The target is the archaeal UPF0248 protein J4209_02435: MISIKDLLNKIKWDKKEDPSDYTIVYKDRVEGKYKEMAYNDIKKIEGTFMVLDRGGEEVNIPLHRVKQVRKNWLVIWNREKV

The starting binder is a nanobody: EVKLVESGGGLVQPGGSLRLSCAASGFTVSLYGVGWYRQTPGKQRDLVADISPNGVTLYGDSVKGRFTISRDNTKNTVYLQMNSLKPEDTAVYYCARKTGGGSLKYAYWGQGTQVTVSS

A model of the two together, with the target as the first chain:
């Protein structure tokens, strides 16, 4: 299975991909609950983190917290149980 | 017209079971993301479970192992089997269908069904 980092980069740079088709399910550290975000809300990927803007603050989410990537609601990437 | 109708809520003792049903009309449940959410007063709706068109399920950590989402395409219905219920499971439970594409907004919500777990 493709790594999460390689997948997120493919969505960004592959001209055959439309990033607006994608959402990301991740576990929120503070609440410990799954949240879903649009791919286009990712500001940048740095190292093993994705950076997003939440209420005017940059928030770094470790990529290992990503549980699923969905394209048009289909789960196309799913992290195995830890 | 797209419509979602929840049923099966009620009062149950701790350790008990309930089965929630979400009867859908106006669309085919197997073609969309459909999920169960719950809400307690003063909080946002939390994901309980969802099922993707390709059959992949996702559960919130607090319900994993106790709750099972399923669908019956012949009845166009999504279910939530709730076992080993705890007082913290008390909430209004909503069925929702996601919009198409990568949209985060649920376009359609049911009216909600109350689940109360109390001795």
């Amino acid at each position: 299975m493709i790594s999460i980092k390689d997948l997120l980069n493919k969505i960004k740079w592959d001209k055959k991909e439309d990033p607006s088709d994608y959402t990301i399910v991740y576990k929120d550290r503070v609440e410990g609950k799954y949240k879903e975000m649009a791919y286009n809300d990712i500001k940048k990927i740095e190292g093993t983190f994705m950076v997003l803007d939440r209420g005017g603050e940059e928030v770094n989410i470790p990529l290992h917290r990503v549980k699923q990537v969905r394209k048009n609601w289909l789960v196309i990437w799913n992290r195995e149980k830890v | 017209e797209v419509k979602l109708v929840e049923s099966g809520g009620g009062l149950v003792q701790p350790g008990g079971s309930l089965r929630l049903s979400c009867a859908a009309s106006g669309f085919t449940v197997s073609l969309y993301g459909v999920g169960w959410y719950r809400q307690t007063p003063g909080k946002q709706r939390d994901l309980v479970a969802d099922i993707s068109p390709n059959g992949v399920t996702l559960y919130g950590d607090s319900v994993k192992g106790r709750f099972t989402i399923s669908r019956d395409n012949t009845k166009n219905t999504v279910y939530l089997q709730m076992n080993s219920l705890k007082p913290e499971d008390t909430a209004v439970y909503y069925c929702a269908r996601k919009t198409g594409g990568g949209s985060l907004k649920y376009a359609y919500w049911g009216q909600g069904t109350q689940v109360t777990v109390s001795s």

The site lies mostly on the target's strands. The binder's CDR2 loop rests against a largely nonpolar patch of target Trp73, Leu74 and Val75, while binder Asp46, Asp50, Asp61 and Lys98 form salt bridges with target Lys33, Arg70, Lys27 and Glu36, respectively. Numbering is sequential along each chain and follows no antibody scheme.

Each design is made from, and compared with, the best so far, called the parent. All structures and outcomes here are model predictions, untested by experiment.

What does p.Asp50Trp/p.Leu58Phe do in CDR2? Predicted binding is reduced. In the parent, Asp50 pairs with target Arg70, and Leu58 lies against target Tyr34 and Lys67. The design cannot be placed reliably. Lost charge or added aromatic bulk could be responsible, but their effects cannot be separated.

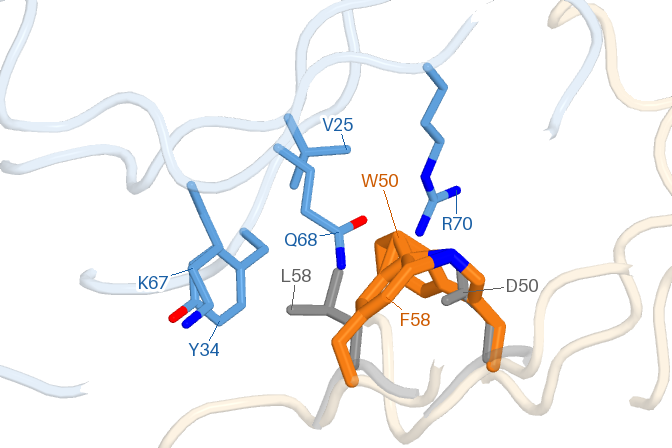
The p.Asp50Trp/p.Leu58Phe design is overlaid on the parent's pose, with old side chains gray, new ones orange and target residues, including Tyr34, Lys67 and Arg70, blue. Here and below, any dashes link polar atoms that lie close in one sampled model; the text goes by what most predictions agree on, which may be fewer bonds.

How does p.Asn54Ser, also in CDR2, fare? It comes out behind in the prediction. Asn54 touches target Leu74 and hydrogen-bonds to the backbone of Val75. Serine may be too short to do the same, though its placement is uncertain.

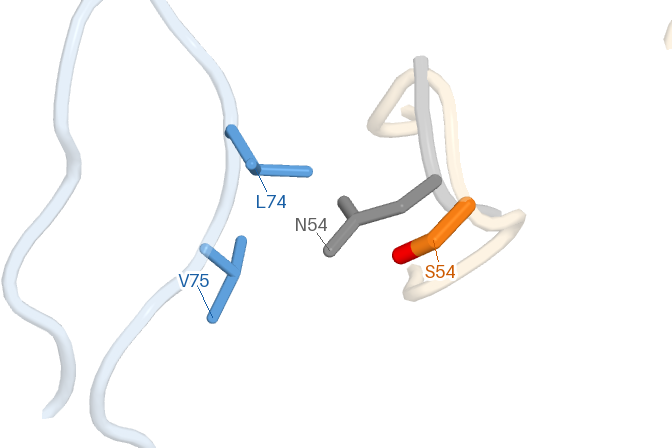
The edit p.Asn54Ser is shown beside target Leu74 and Val75.

What about p.Leu104Thr in CDR3? Predicted binding is essentially unchanged, and the parent stays. Leucine lies against target Glu36, Met37 and Ala38. The smaller, more polar threonine exchanges Ala38 for target Thr23, apparently an even trade.

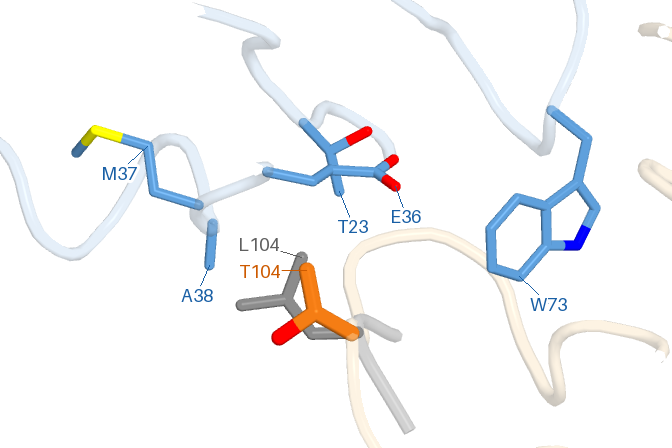
The edit p.Leu104Thr appears with target Thr23, Glu36, Met37 and Ala38.

What follows from p.Gly100Trp/p.Gly101Leu in CDR3? The pair is computed to be unfavorable. Both glycines graze target Trp73, and Gly101 also brushes target Asp21 and Asn72. No dependable arrangement emerges with the large side chains, which may crowd the loop or restrict its backbone.

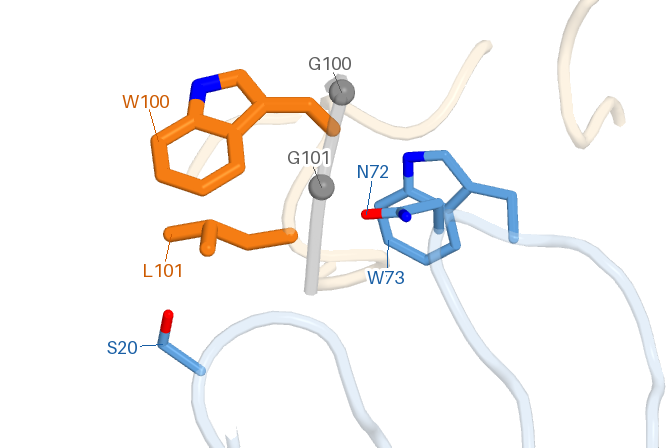
The p.Gly100Trp/p.Gly101Leu design is laid onto the parent's pose near target Ser20, Asn72 and Trp73.

Does p.Gly33Val/p.Leu58Ser, spanning CDR1 and CDR2, help or hurt? It is expected to hurt. Gly33 scarcely reaches target Trp73, whereas Leu58 packs against target Tyr34 and Lys67. Serine may give up that packing, but the new contacts are uncertain and valine could also contribute.

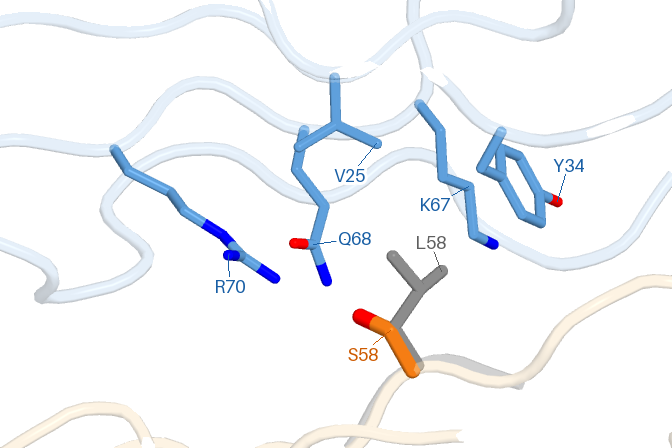
The edit p.Leu58Ser is overlaid on the parent's pose beside target Tyr34 and Lys67.

How does p.Asn54Gln in CDR2 compare? Predicted binding is improved, and this design becomes the parent. Like asparagine, glutamine touches target Leu74 and hydrogen-bonds to the Val75 backbone. The contacts alone do not explain the gain, though an extra methylene might let the amide reach its partner more comfortably.

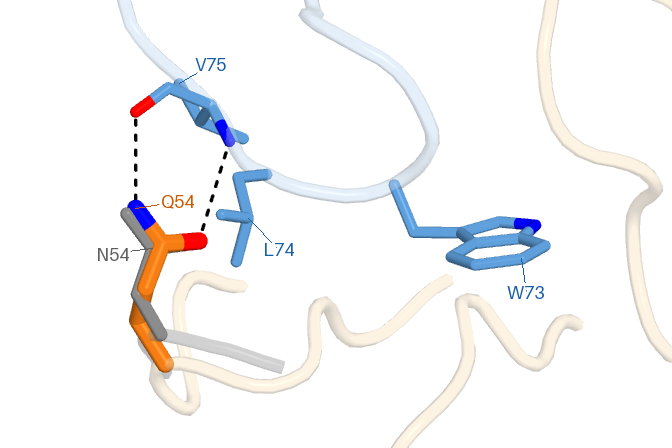
The edit p.Asn54Gln is shown with target Trp73, Leu74 and Val75.

What happens with p.Leu104Pro in CDR3? The result is a predicted loss. In this parent, Leu104 only grazes target Glu36, and the proline design has no trustworthy placement. Since threonine is tolerated in the starting binder, proline's backbone constraint seems a likelier cause than lost packing.

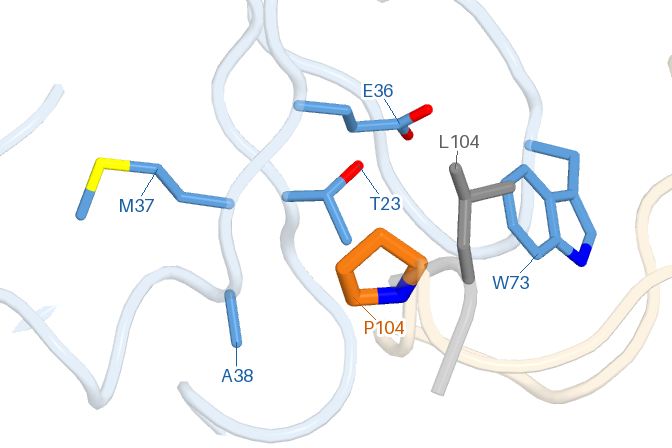
The edit p.Leu104Pro appears near target Glu36, Met37 and Ala38.

Where does p.Gly33Leu/p.Val56Ile, in CDR1 and CDR2, leave the binder? It comes out ahead in the prediction, and both edits are carried forward. Leu33 packs against target Arg70 and Trp73, where glycine offers almost nothing, and Ile56 keeps valine's contact with target Val75. Elsewhere, binder Gly102 gains a backbone hydrogen bond with target Ser20, and binder Leu104 meets target Met37. Fuller nonpolar packing is a plausible reason, though neither edit can be credited alone.

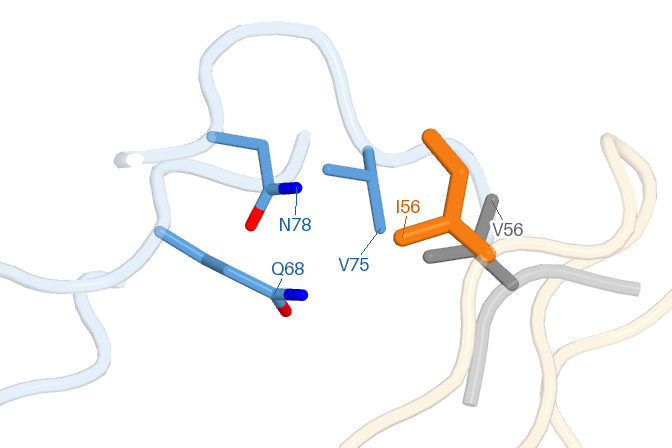
The edit p.Val56Ile is shown with target Gln68, Val75 and Asn78.

What is the effect of p.Leu33Met in CDR1? Predicted binding is reduced. Methionine still touches target Arg70 and Trp73, but binder Lys98 loses a backbone hydrogen bond to Trp73 and sits near the like-charged Arg70. The flexible, unbranched side chain may support the surrounding interface less well.

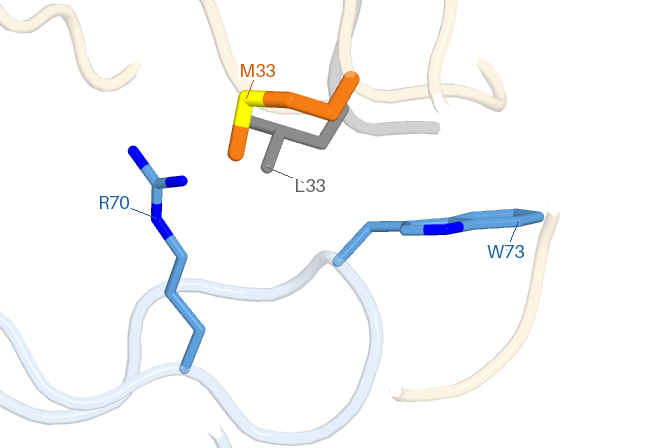
The edit p.Leu33Met appears beside target Arg70 and Trp73.

How does p.Asp50Glu/p.Gly101Pro, in CDR2 and CDR3, turn out? It is computed to be unfavorable. Glu50 keeps the salt bridge to target Arg70. Pro101 rests on target Asn72 and Trp73, replacing glycine's backbone hydrogen bonds to target Thr23 and Asn72, and binder Lys98 and Gly102 lose backbone bonds too. Proline's rigidity and missing amide hydrogen could explain this, but the edit is not isolated.

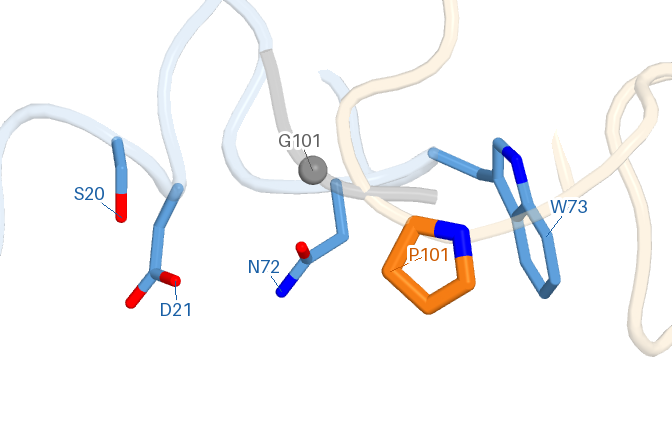
The edit p.Gly101Pro is shown with target Ser20, Asp21, Asn72 and Trp73.

What comes of p.Ile56Gly in CDR2? The predicted loss is large. Isoleucine covers target Val75, while the glycine design cannot be positioned with confidence. Removing the side chain probably sacrifices hydrophobic contact and may loosen the loop.

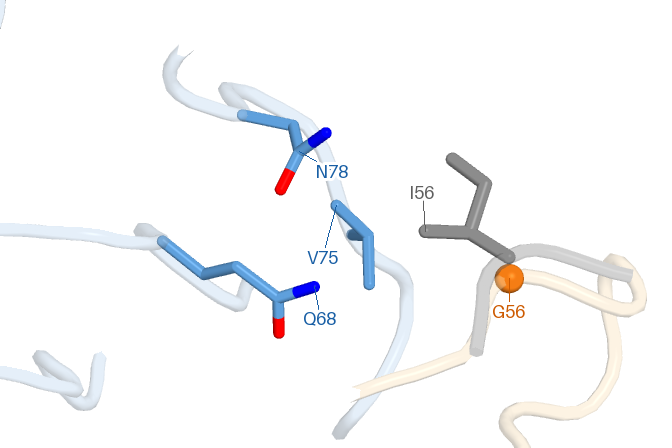
The edit p.Ile56Gly appears with target Gln68, Val75 and Asn78.

And p.Leu58Asn, in the same loop? It is expected to hurt greatly. Leucine lies against target Tyr34 and Lys67, and asparagine's contacts remain unresolved. A polar amide is presumably a poor substitute beside an aromatic ring and lysine's hydrocarbon stem.

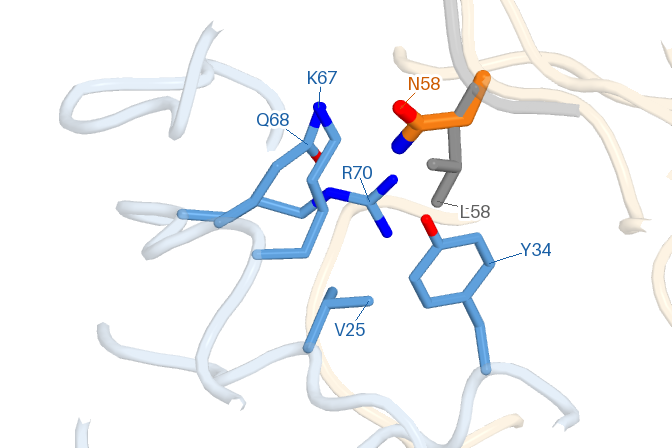
The edit p.Leu58Asn is laid onto the parent's pose near target Tyr34 and Lys67.

How does p.Leu33Phe in CDR1 perform? It falls far behind in the prediction. The ring keeps leucine's contacts with target Arg70 and Trp73 and adds Val75. Although new hydrogen bonds appear elsewhere, binder Pro53 leaves target Leu74, binder Leu58 shifts from target Lys67 to Gln68, and binder Lys98 loses its backbone bond to Trp73. The extra bulk seems to displace other parts of the interface.

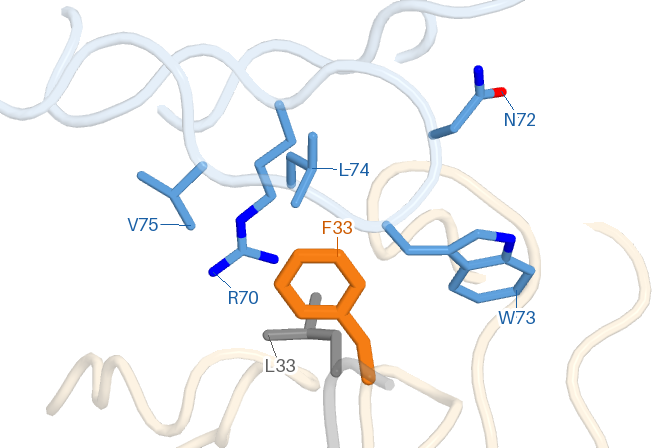
The edit p.Leu33Phe is shown among target Arg70, Trp73, Leu74 and Val75.

What does p.Gly100Leu do in CDR3? Predicted binding is about the same, so the parent is retained. Leucine packs against target Asn72 and Trp73, which glycine only skims. Binder Tyr37 gains a hydrogen bond to target Glu36, but binder Gly102 loses its bond to target Ser20, and binder Lys98 nears the positive target Arg70. These changes may cancel.

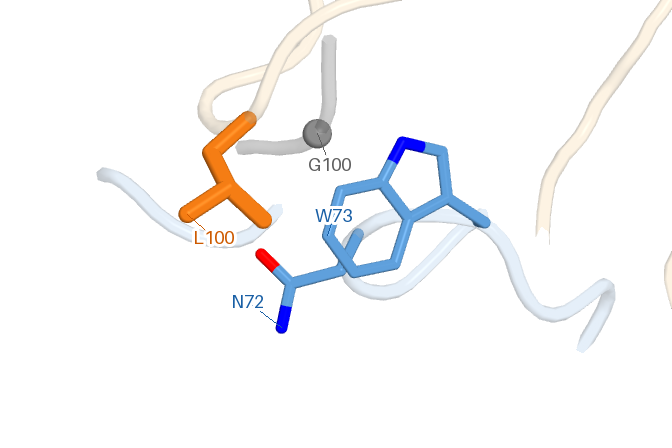
The edit p.Gly100Leu appears beside target Asn72 and Trp73.

What about p.Ser52Arg/p.Gly100Leu, in CDR2 and CDR3? Predicted binding is sharply reduced. Ser52 lightly touches target Trp73 and Val75, Gly100 skims target Asn72 and Trp73, and the new design has no reliable fit. Because p.Gly100Leu alone is roughly neutral, suspicion falls on Arg52, perhaps too large and charged for this patch.

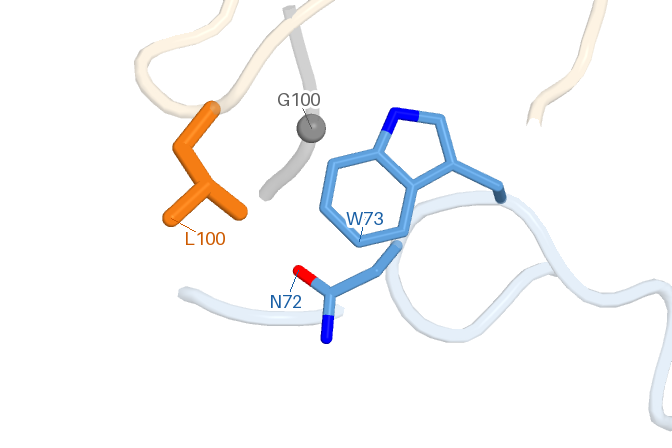
The edit p.Gly100Leu is overlaid on the parent's pose by target Asn72 and Trp73.

How does p.Gly100Arg in CDR3 fare? It brings a predicted gain and is kept. Arginine turns glycine's glancing contact with target Asn72 and Trp73 into packing, and binder Tyr37 hydrogen-bonds to target Glu36. Leucine achieves both too, so these contacts do not explain the advantage. Arginine's charge or reach may matter, but it forms no modelled salt bridge.

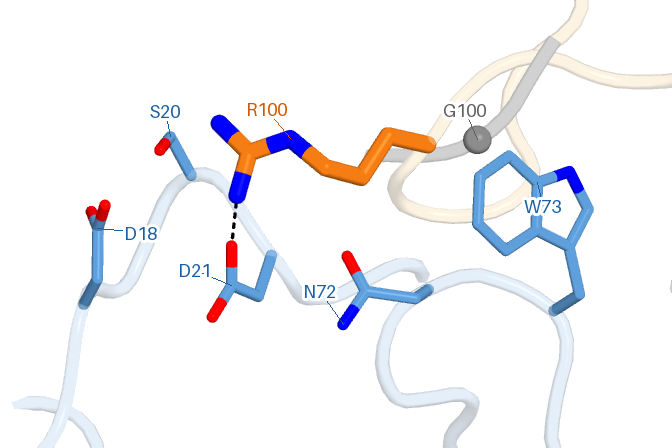
The edit p.Gly100Arg is shown with target Asp18, Asp21, Asn72 and Trp73.

The best design overall carries p.Gly33Leu/p.Asn54Gln/p.Val56Ile/p.Gly100Arg and comes out far ahead of the start in the prediction, with moderate confidence in its modelled interface. Its sequence is: EVKLVESGGGLVQPGGSLRLSCAASGFTVSLYLVGWYRQTPGKQRDLVADISPQGITLYGDSVKGRFTISRDNTKNTVYLQMNSLKPEDTAVYYCARKTRGGSLKYAYWGQGTQVTVSS

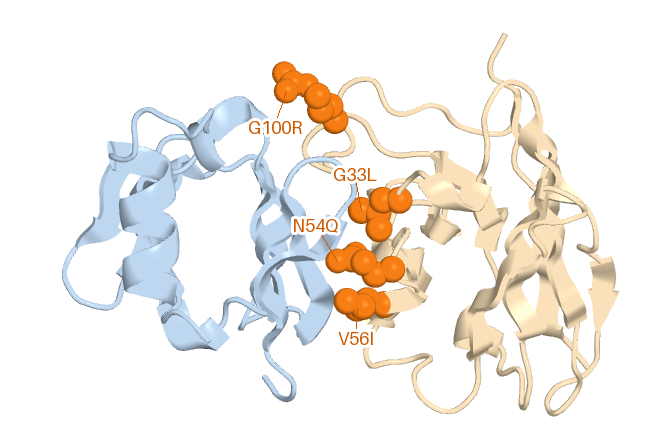
The final complex shows the target in pale blue and the binder in pale orange, with side chains that differ from the start as orange spheres.

Against this target, the predictions favor well-fitted aliphatic side chains: binder Leu33 on target Arg70 and Trp73, binder Ile56 on target Val75, and binder Leu58 on target Tyr34 and Lys67. They prefer glutamine at binder position 54, bonding to the Val75 backbone, and arginine at 100, lying along target Asn72 and Trp73. Around this core, the best design retains acidic residues at 46, 50 and 61 opposite the target's positive charges, Lys98 opposite target Glu36, and backbone hydrogen bonds from CDR3.

The predictions disfavor methionine and especially phenylalanine at binder position 33, serine at 54, glycine at 56, a polar side chain at 58 and proline at 104. Arginine at 52 and replacements for Asp50 or Gly101 also look risky, though that evidence comes only from paired edits.